# Redesigning a minibinder against an RNase H domain

A phenylalanine on a strand of the target lay among the nonpolar side chains of the site, with acidic residues on a helix nearby. The target was an RNase H type-1 domain-containing protein from Dendrobium catenatum, possibly a single domain of it, and the binder was a 94-residue miniprotein. All structures and changes in binding described here were predicted, not measured.

Target sequence: MQVEENERLPFWEMYFDGASSIRPVRPPNIARARAGIGLIFVAPEGGIMRFSFSLTEPRTNNEAEYEALLAGLEIAIDVRIQHLQIFGDSQLIINQFLGIYKIGKVELAHYHRRAFELLKQVPNVKIARVP

Starting binder: SLLKQFLSLLKKIPERPDDEGINAGLDLVKELSEEDEKELSSFISFDEFRKYLSSFFEVANNSPSYSPEEKKKIQKLFFKLLEKFSKAQTAKLQ

Structure prediction before any mutation:
Amino acid sequence: MQVEENERLPFWEMYFDGASSIRPVRPPNIARARAGIGLIFVAPEGGIMRFSFSLTEPRTNNEAEYEALLAGLEIAIDVRIQHLQIFGDSQLIINQFLGIYKIGKVELAHYHRRAFELLKQVPNVKIARVP
Amino acid sequence: SLLKQFLSLLKKIPERPDDEGINAGLDLVKELSEEDEKELSSFISFDEFRKYLSSFFEVANNSPSYSPEEKKKIQKLFFKLLEKFSKAQTAKLQ
């Protein structure tokens, strides 16, 4: 009978979220399109690391979601995460990686290609929608 | 500054791995203030800081001097430093 201790994989969890805000900032400020990304990493033994970045260039919601995914993967690679479960709320992006949706927009194809390249650098990676 | 001391340790550890240096880094992180975090962003970019940590993690992961548990502690330390750096960078990259 195989010992199951080798089967308890120490998976990190990563939650990514990107959003584009088109609403004006409070008066008297001038209305600005702002995009931001958020990341949460959860270590297998507990412990939470949170990242928040503001993007100065205008982004659609889908572009901001991809920027969040890319930033999270770059961090995970550089801190040598070996087992990673990725969760996202974007049905479009998650389904593109699950093979359910085609990459229909040219402007998103380069994001998808880059993310796929980074995913290959994480030895054990899974991606799913947030529960 | 505490942060310059820490960056110096990060640069030295890949060349001369030292448990005492890692512990000193942990102590420095615990003493970082909000002002130290703002100063951090004036020295190097987030991408540069991440690359220093990546180089360090390569050395630590290959070192026979650290147990698997010590390697996890080192990983968590540098993850926390990236978190603190990102907060300082967010204020400057708007």
């Amino acid at each position: 009978m195989q010992v199951e201790e080798n089967e308890r994989l120490p998976f990190w969890e990563m939650y990514f979220d990107g959003a584009s805000s088109i609403r004006p900032v409070r008066p008297p400020n001038i209305a600005r399109a702002r995009a931001g990304i958020g990341l949460i990493f959860v270590a297998p033994e507990g412990g939470i690391m949170r990242f928040s970045f503001s993007l100065t260039e205008p982004r659609t919601n889908n572009e901001a979601e991809y920027e969040a995914l890319l930033a999270g993967l770059e961090i995970a690679i550089d801190v040598r995460i070996q087992h990673l479960q990725i969760f996202g709320d974007s049905q479009l992006i998650i389904n593109q990686f699950l093979g359910i949706y085609k990459i229909g927009k040219v402007e998103l194809a380069h994001y998808h290609r880059r993310a796929f390249e980074l995913l290959k650098q994480v030895p054990n990676v899974k991606i799913a929608r947030v529960p | 500054s505490l942060l310059k001391q820490f960056l110096s340790l990060l640069k030295k550890i890949p060349e001369r791995p030292d448990d005492e240096g890692i512990n000193a880094g942990l102590d420095l992180v615990k003493e970082l203030s909000e002002e130290d975090e703002k100063e951090l962003s004036s020295f190097i970019s987030f991408d540069e800081f991440r690359k220093y940590l990546s180089s360090f993690f390569e050395v630590a992961n290959n070192s026979p001097s650290y147990s698997p548990e010590e390697k996890k502690k080192i990983q968590k330390l540098f993850f926390k430093l990236l978190e603190k750096f990102s907060k300082a960078q967010t204020a400057k990259l708007q």

That phenylalanine was the target's F51. Binder helix 5 lay against it and its neighbours on the strands, while helix 4 reached the target's helical residues E74, I75, D78 and V79 and the loop residue R80. Each variant was built from, and compared with, the current lead, initially the starting binder. Replacements always refer to the binder.

## 1. R50M/E83D/T90A

Checked in silico, R50M/E83D/T90A looked like a severe downgrade. In the lead, binder R50 on helix 4 formed salt bridges with target E74 and D78, which uncharged methionine cannot do. On helix 5, E83 lay on target M49 and F51 and hydrogen-bonded to the backbone of target R50, while T90 bonded to the backbone of target S52. The variant had no reliable placement, so the loss could not be divided among the replacements.

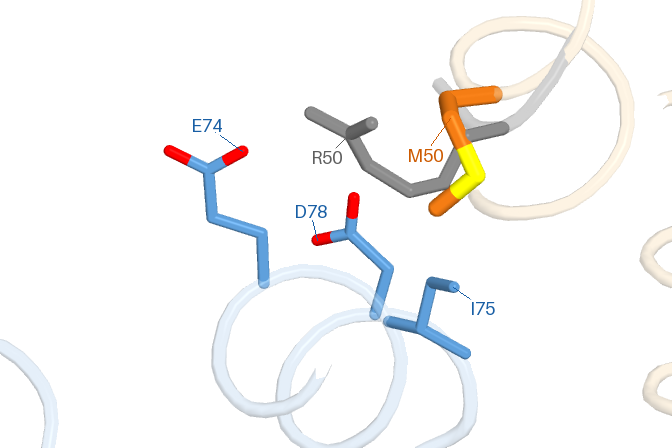
R50M is shown near target E74, I75 and D78 with the variant laid onto the earlier pose, the old side chain gray, the new one orange and the target blue. In every panel, a dashed line is a polar contact in that particular model; the text counts only contacts that most of the models share.

## 2. R50K/N61Q/L82I

As far as predicted binding went, R50K/N61Q/L82I was highly detrimental. Lysine kept the charge of binder R50 but lacked the broad guanidinium group suited to bridging two carboxylates. Isoleucine put a branch near the backbone where L82 had rested on target F51, and N61 had only grazed target R80. These conservative changes left the binding geometry uncertain.

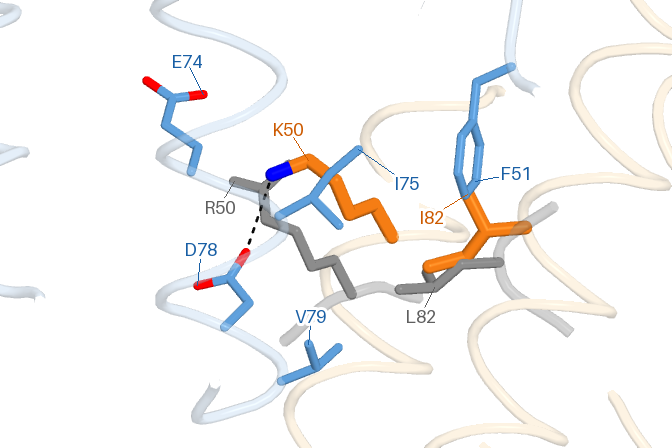
R50K and L82I are shown with target F51, E74, I75, D78 and V79.

## 3. R16S/N23Q/K76V

Modelled with the target, R16S/N23Q/K76V was seemingly a stronger binder, and it became the current lead. On helix 5, K76 gave up a salt bridge with target E45 for a light touch of valine on target W12. A small nonpolar group may have suited the edge of that aromatic ring, although the contacts hardly explained the gain. Positions 16 and 23 had no persistent target contact before or after.

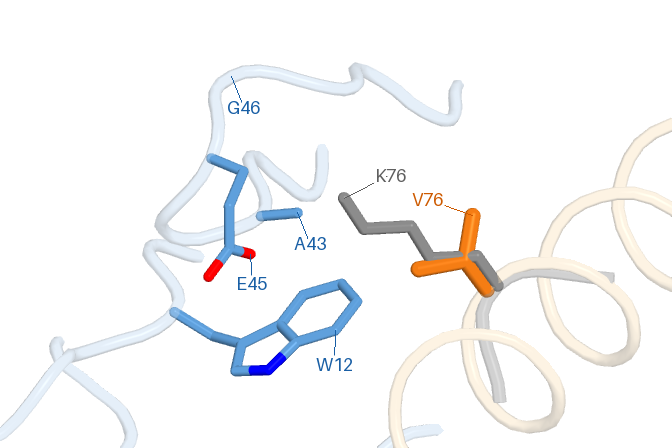
K76V is shown with target W12, A43, E45 and G46.

## 4. F46N/E58A

After F46N/E58A, the binder was expected to hold on far more loosely than the current lead. Both positions lay on helix 4, where F46 had covered target F51, F53 and I75 and E58 had paired with target R80. Small, polar asparagine was probably a poor match for that nonpolar patch, and alanine could form no salt bridge. No dependable complex emerged.

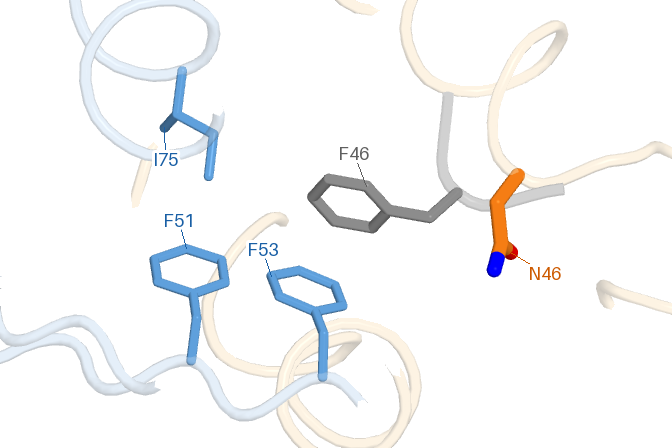
F46N is shown near target F51, F53 and I75, with the variant laid onto the earlier pose.

## 5. E58K/A91E

The short version for E58K/A91E was likely worse binding. Reversing the charge at binder position 58 removed the salt bridge to target R80, and the hydrogen bond from binder S54 to that arginine also disappeared. Position 91 stayed clear of the target, so repulsion between lysine and arginine was the more plausible cause.

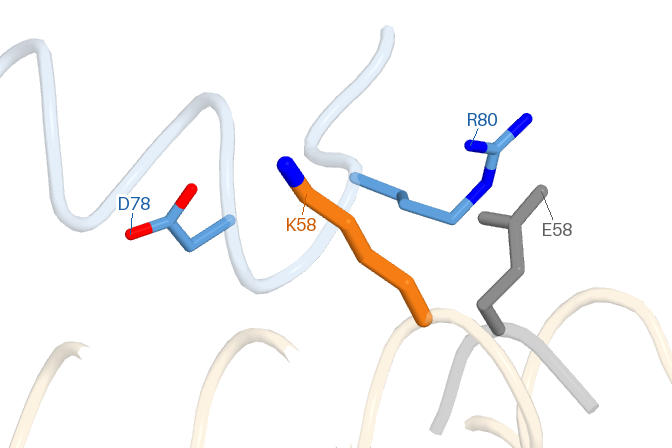
E58K is shown with target D78 and R80.

## 6. R50T/E58M/T90L

A computational check of R50T/E58M/T90L suggested a steep downgrade, with no trustworthy pose. Threonine had neither the reach nor the charge to pair with target E74 and D78, and methionine could not pair with target R80. Helix 4 thus lost its charged partners for all of them at once. Binder T90 had no regular contact to lose in this lead.

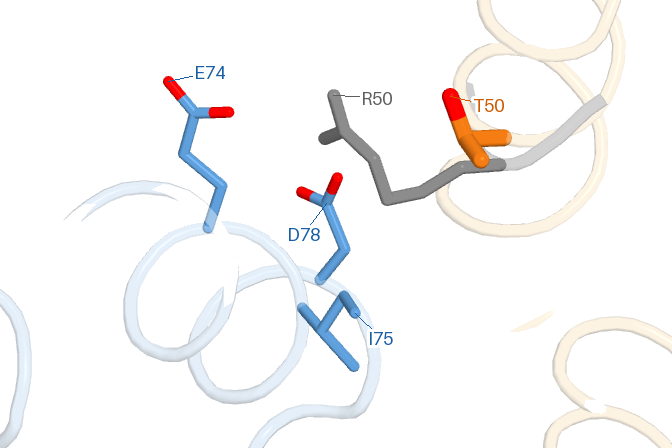
R50T is shown near target E74, I75 and D78, with the variant laid onto the earlier pose.

## 7. S54E/E83D/L93A

For binding, S54E/E83D/L93A was predicted to be very harmful, and the complex could not be modelled with confidence. Binder S54 on helix 4 had hydrogen-bonded to target D78 and R80, so glutamate brought both bulk and negative charge beside an aspartate. At 83, aspartate was one methylene shorter and may have fallen short of the target's strand backbone. Binder L93 had only brushed target S54.

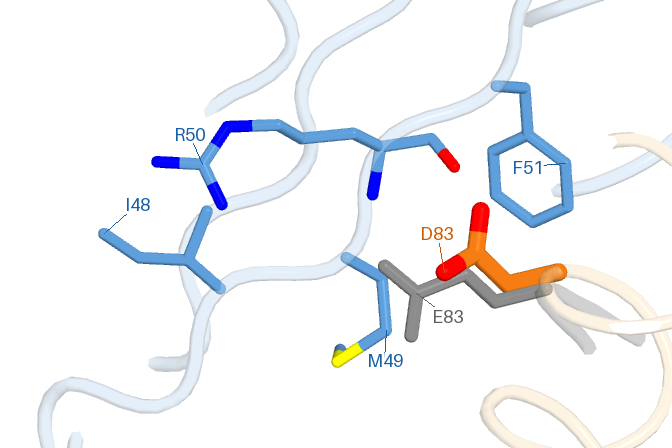
E83D is shown near target I48, M49, R50 and F51, with the variant laid onto the earlier pose.

## 8. F46Y/N61V/F78W

In the modelled complex, F46Y/N61V/F78W appeared to be a much weaker binder. Tyrosine at 46 kept target F53 but lost F51 and I75. Binder W78 on helix 5 newly reached target D78 and V79, and V61 grazed target R80. Meanwhile, binder R50 left target I75 and binder S54 left target D78. The bulky indole may have displaced helix 4, though it was never tested alone.

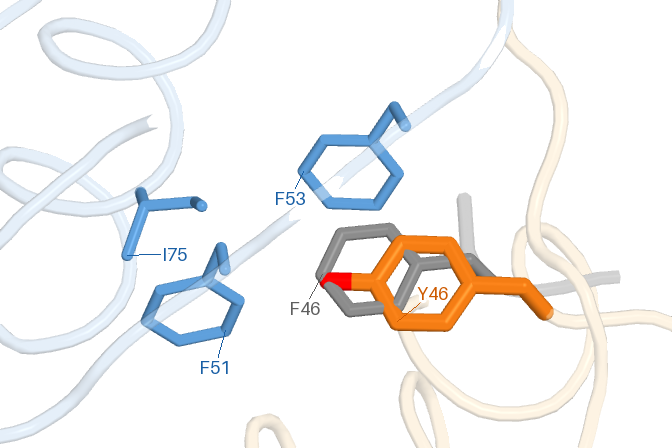
F46Y is shown with target F51, F53 and I75.

## 9. L82V/E83Q/S86F

With L82V/E83Q/S86F, the predicted grip was far looser than the current lead's, and the pose was unresolved. All three helix 5 residues had touched target F51. Valine shortened one, glutamine removed the charge from the next, and phenylalanine put a large ring where serine had fitted against target F51 and F53. Together they probably spoiled the fit over the strand.

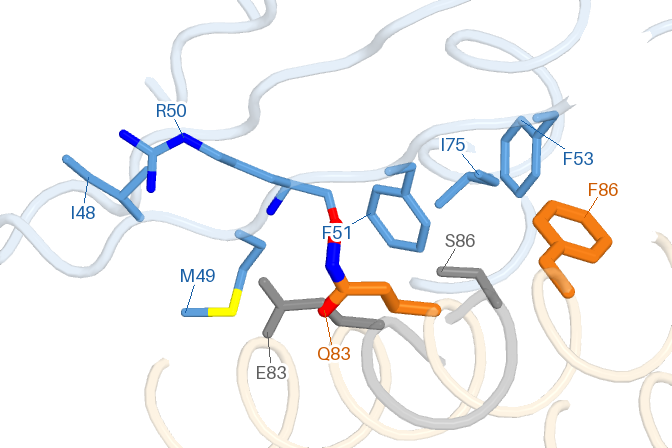
E83Q and S86F are shown with target I48, M49, R50, F51, F53 and I75.

## 10. F57Y/Q75N/E83F

In brief, F57Y/Q75N/E83F was likely to bind much worse. Binder F57 had lain against target V79 and R80, and binder Q75 had touched target W12 while hydrogen-bonding to the backbone of V79 and R80. Asparagine shortened that reach, tyrosine added a hydroxyl, and the ring at 83 could not replace glutamate's hydrogen bond. Without a credible pose, the individual effects remained unknown.

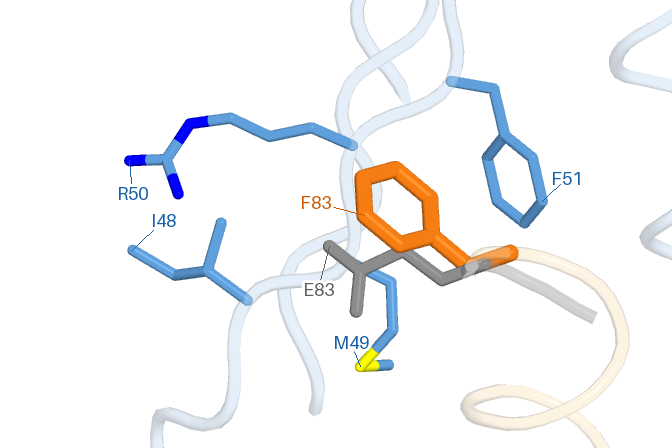
E83F is shown near target I48, M49, R50 and F51, with the variant laid onto the earlier pose.

## 11. E37V/S86A

Evaluated in silico, E37V/S86A looked like an upgrade and became the current lead. Alanine at 86 met target F51 and F53 just as serine had. It favors helices and brings no hydroxyl to the aromatic surface, which may have helped. Position 37 on helix 3 stayed away from the target, but a contribution from it could not be excluded.

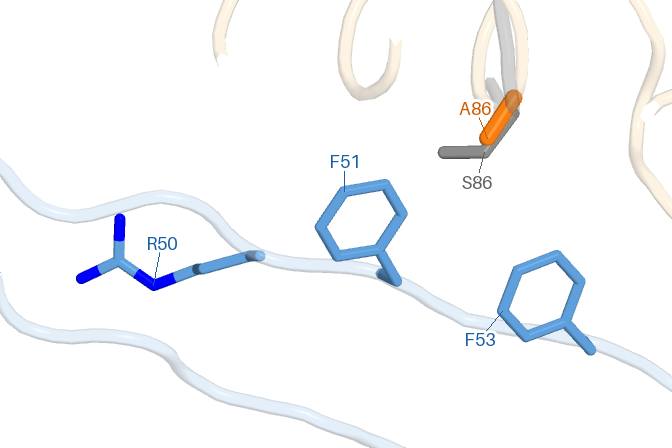
S86A is shown with target R50, F51 and F53.

## 12. Q75F/L82Y/E83D

In terms of computed binding, Q75F/L82Y/E83D was strongly detrimental. The binder adopted a different pose. Its F75, unable to keep glutamine's hydrogen bonds, lay on target F41, M49, F51 and I75. Its Y82 moved from target F51 to W12, A43 and M49 and bonded to E45, while D83 lost touch with the target. The new aromatic contacts evidently did not compensate for the original arrangement.

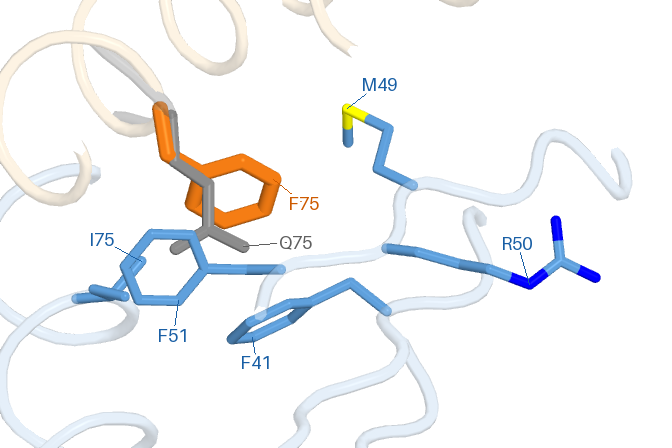
Q75F is shown near target F41, M49, R50, F51 and I75, with the old binder laid onto the new pose.

## 13. F46Y/A91S/L93I

The F46Y/A91S/L93I variant was, in the model, a weaker binder. In this lead, binder residues 91 and 93 made backbone hydrogen bonds with target S54 and T56. These largely survived, but isoleucine lost contact with target I37. Tyrosine at 46 again kept only target F53, and binder R50 no longer packed against target E74 and I75. Binder L82 gained target I75, apparently too little to offset the losses.

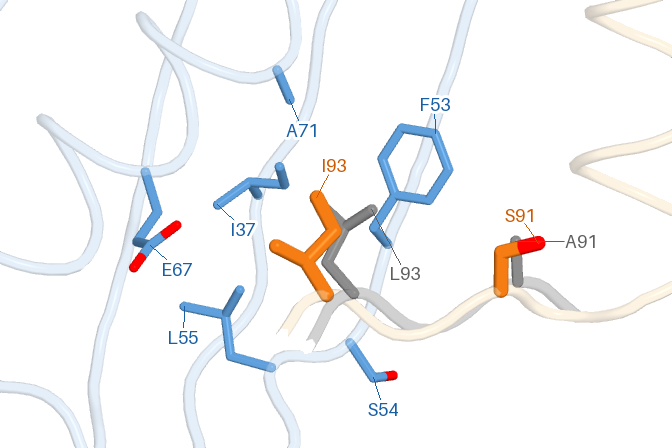
L93I and A91S are shown with target I37, F53, S54, L55, E67 and A71.

## 14. F57M/K72E/F79L

After F57M/K72E/F79L, the binder was predicted to hold on more tightly, making it the current lead. On helix 5, L79 kept phenylalanine's contacts with target W12, F41, M49, F51 and V79 but lost I75 and I81. E72 settled on target P44 and bonded to the backbone of E45, despite their like charges. M57 retained target V79, while binder N61 took over the packing on R80.

Binder F46 also lost target F51, and binder R50 lost some packing. Aliphatic side chains may have seated more comfortably than the rings, but no single replacement could be credited.

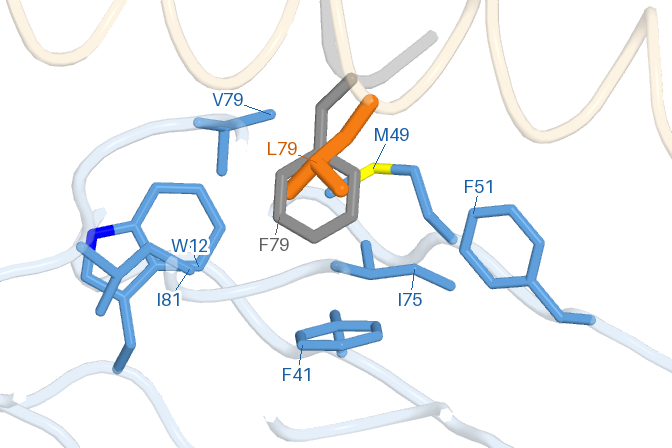
F79L is shown with target W12, F41, M49, F51, I75, V79 and I81.

## 15. F46Y/E69D/Q75T

The summary for F46Y/E69D/Q75T was likely no change, and the lead was kept. Threonine at 75 retained target W12 and the backbone bond to V79, though not that to R80. Tyrosine at 46 lost target I75, binder E72 lost its hydrogen bond, and position 69 remained out of contact. New packing by binder L53 on target D78 and L82 on target I75 may have compensated. Tyrosine at 46 was therefore tolerable in some settings.

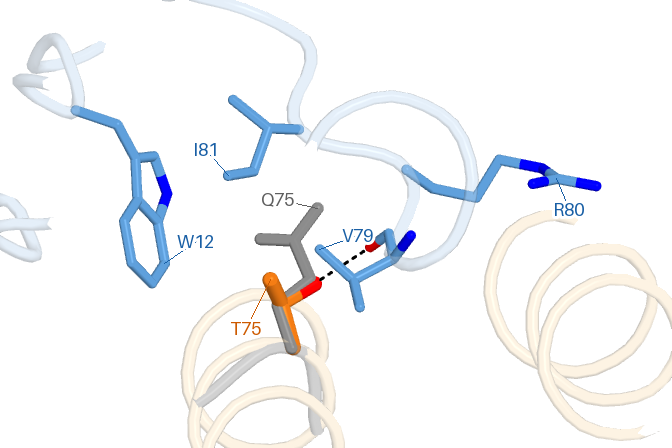
Q75T is shown with target W12, V79, R80 and I81.

## 16. E58N/A86M

Checked by computation, E58N/A86M looked like an even trade and was not adopted. Asparagine at 58 only skimmed target R80, while flexible methionine at 86 kept target F51 and F53 and added S52. Either the effects cancelled or both were small. The salt bridge was apparently dispensable here, and position 86 could accept more than a methyl group.

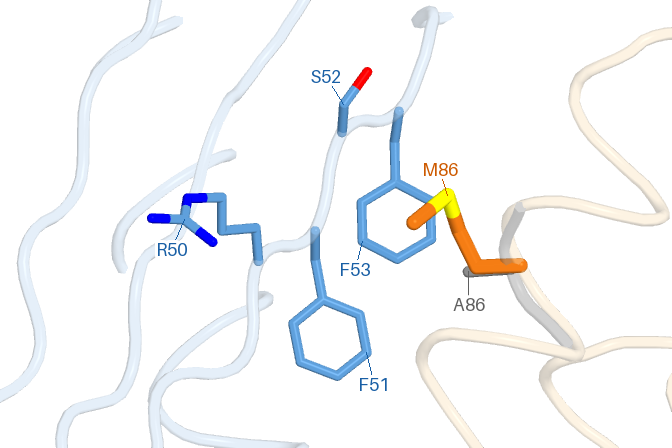
A86M is shown with target R50, F51, S52 and F53.

## 17. S54Q/M57R

As far as modelled binding went, S54Q/M57R was very damaging, leaving no convincing pose. Glutamine may have been too large for the place where binder S54 met target D78 and R80. Arginine at 57 replaced a nonpolar contact on target V79 with a positive charge near R80. Either change could have unsettled helix 4.

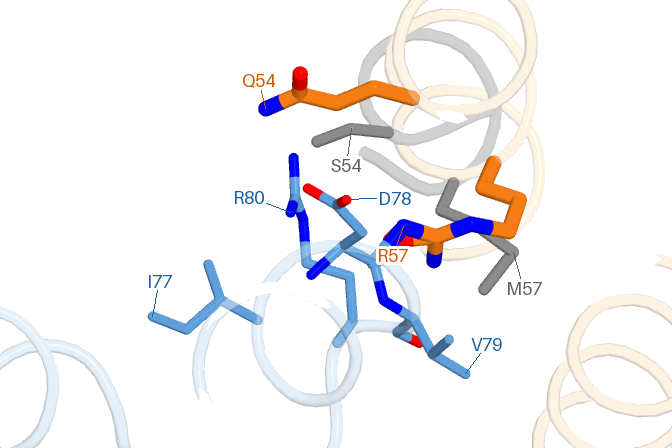
M57R and S54Q are shown with target I77, D78, V79 and R80.

## 18. L53A/E69I/E83P

Modelled in complex, L53A/E69I/E83P seemed a far weaker binder. Proline at 83 kept target F51 but lost M49 and the backbone hydrogen bond, and it probably distorted helix 5. Binder A86 left target F51, F46 left I75 and N61 left R80, while M57 gained R80 and V76 gained M49. Binder A53 and I69 made only marginal contact with target D78 and E45, respectively.

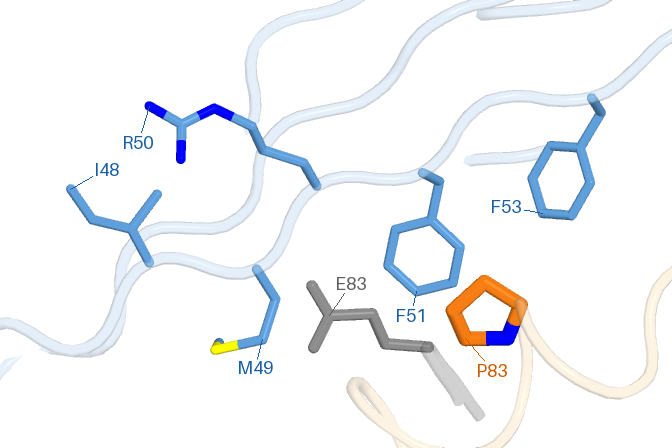
E83P is shown with target I48, M49, R50, F51 and F53.

## 19. E69S/E72K/T90S

After E69S/E72K/T90S, the binder was expected to hold on about as tightly as the current lead, which stayed in place. Lysine at 72 left target P44 and E45 for P10, while the serines at 69 and 90 made no lasting contact. This suggested that the charge at 72 mattered little and was probably not the source of the gain in variant 14.

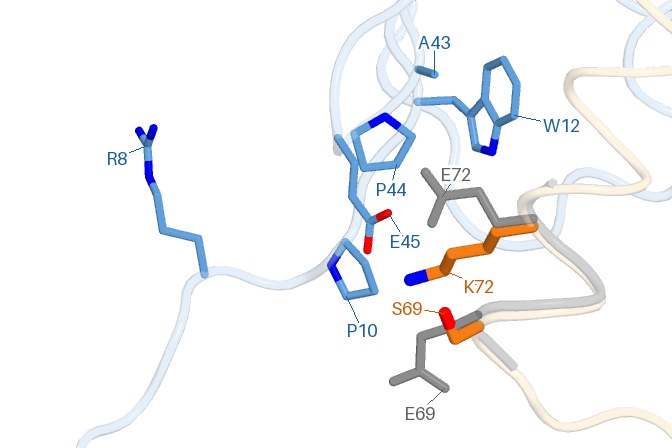
E72K and E69S are shown with target R8, P10, W12, A43, P44 and E45.

## The final design and what the target favors

The best design was variant 14, which carried R16S/N23Q/E37V/F57M/K72E/K76V/F79L/S86A. It was predicted to bind far better than the starting binder, and its interface was modelled with confidence.

Final binder: SLLKQFLSLLKKIPESPDDEGIQAGLDLVKELSEEDVKELSSFISFDEFRKYLSSFMEVANNSPSYSPEEKEKIQVLFLKLLEKFAKAQTAKLQ

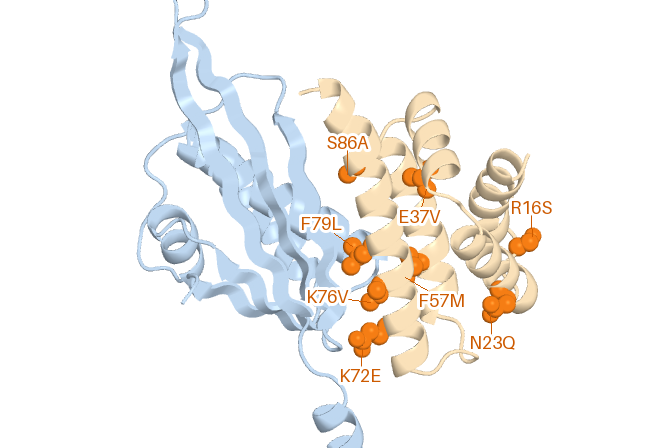
The whole final complex is shown with the target pale blue, the binder pale orange and the side chains that differ from the start as orange spheres.

The predictions favored modest nonpolar side chains on helix 5: binder V76 beside target W12, L79 in the patch around F41, M49 and F51, L82 on F51, and A86 against F51 and F53. On helix 4, they favored F46 on target F53 and I75 and M57 on V79. Tyrosine at 46 was at best part of a neutral variant.

Around this core, they favored arginine at binder position 50 for target E74 and D78, a small serine at 54 beside D78 and R80, and glutamate at 83 to reach the backbone of target R50. Every variant that altered one of these was predicted to bind far worse, although each also carried other replacements. Position 75 suited glutamine or threonine, both able to bond to the backbone of target V79. Position 58 suited glutamate and tolerated asparagine, while 69, 72 and 90 appeared permissive.

The changes to avoid, on these predictions, were positive charge at binder positions 57 and 58 near target R80, a small polar residue at 46, proline within helix 5, and new or larger aromatic rings at 75, 78, 82, 83 and 86.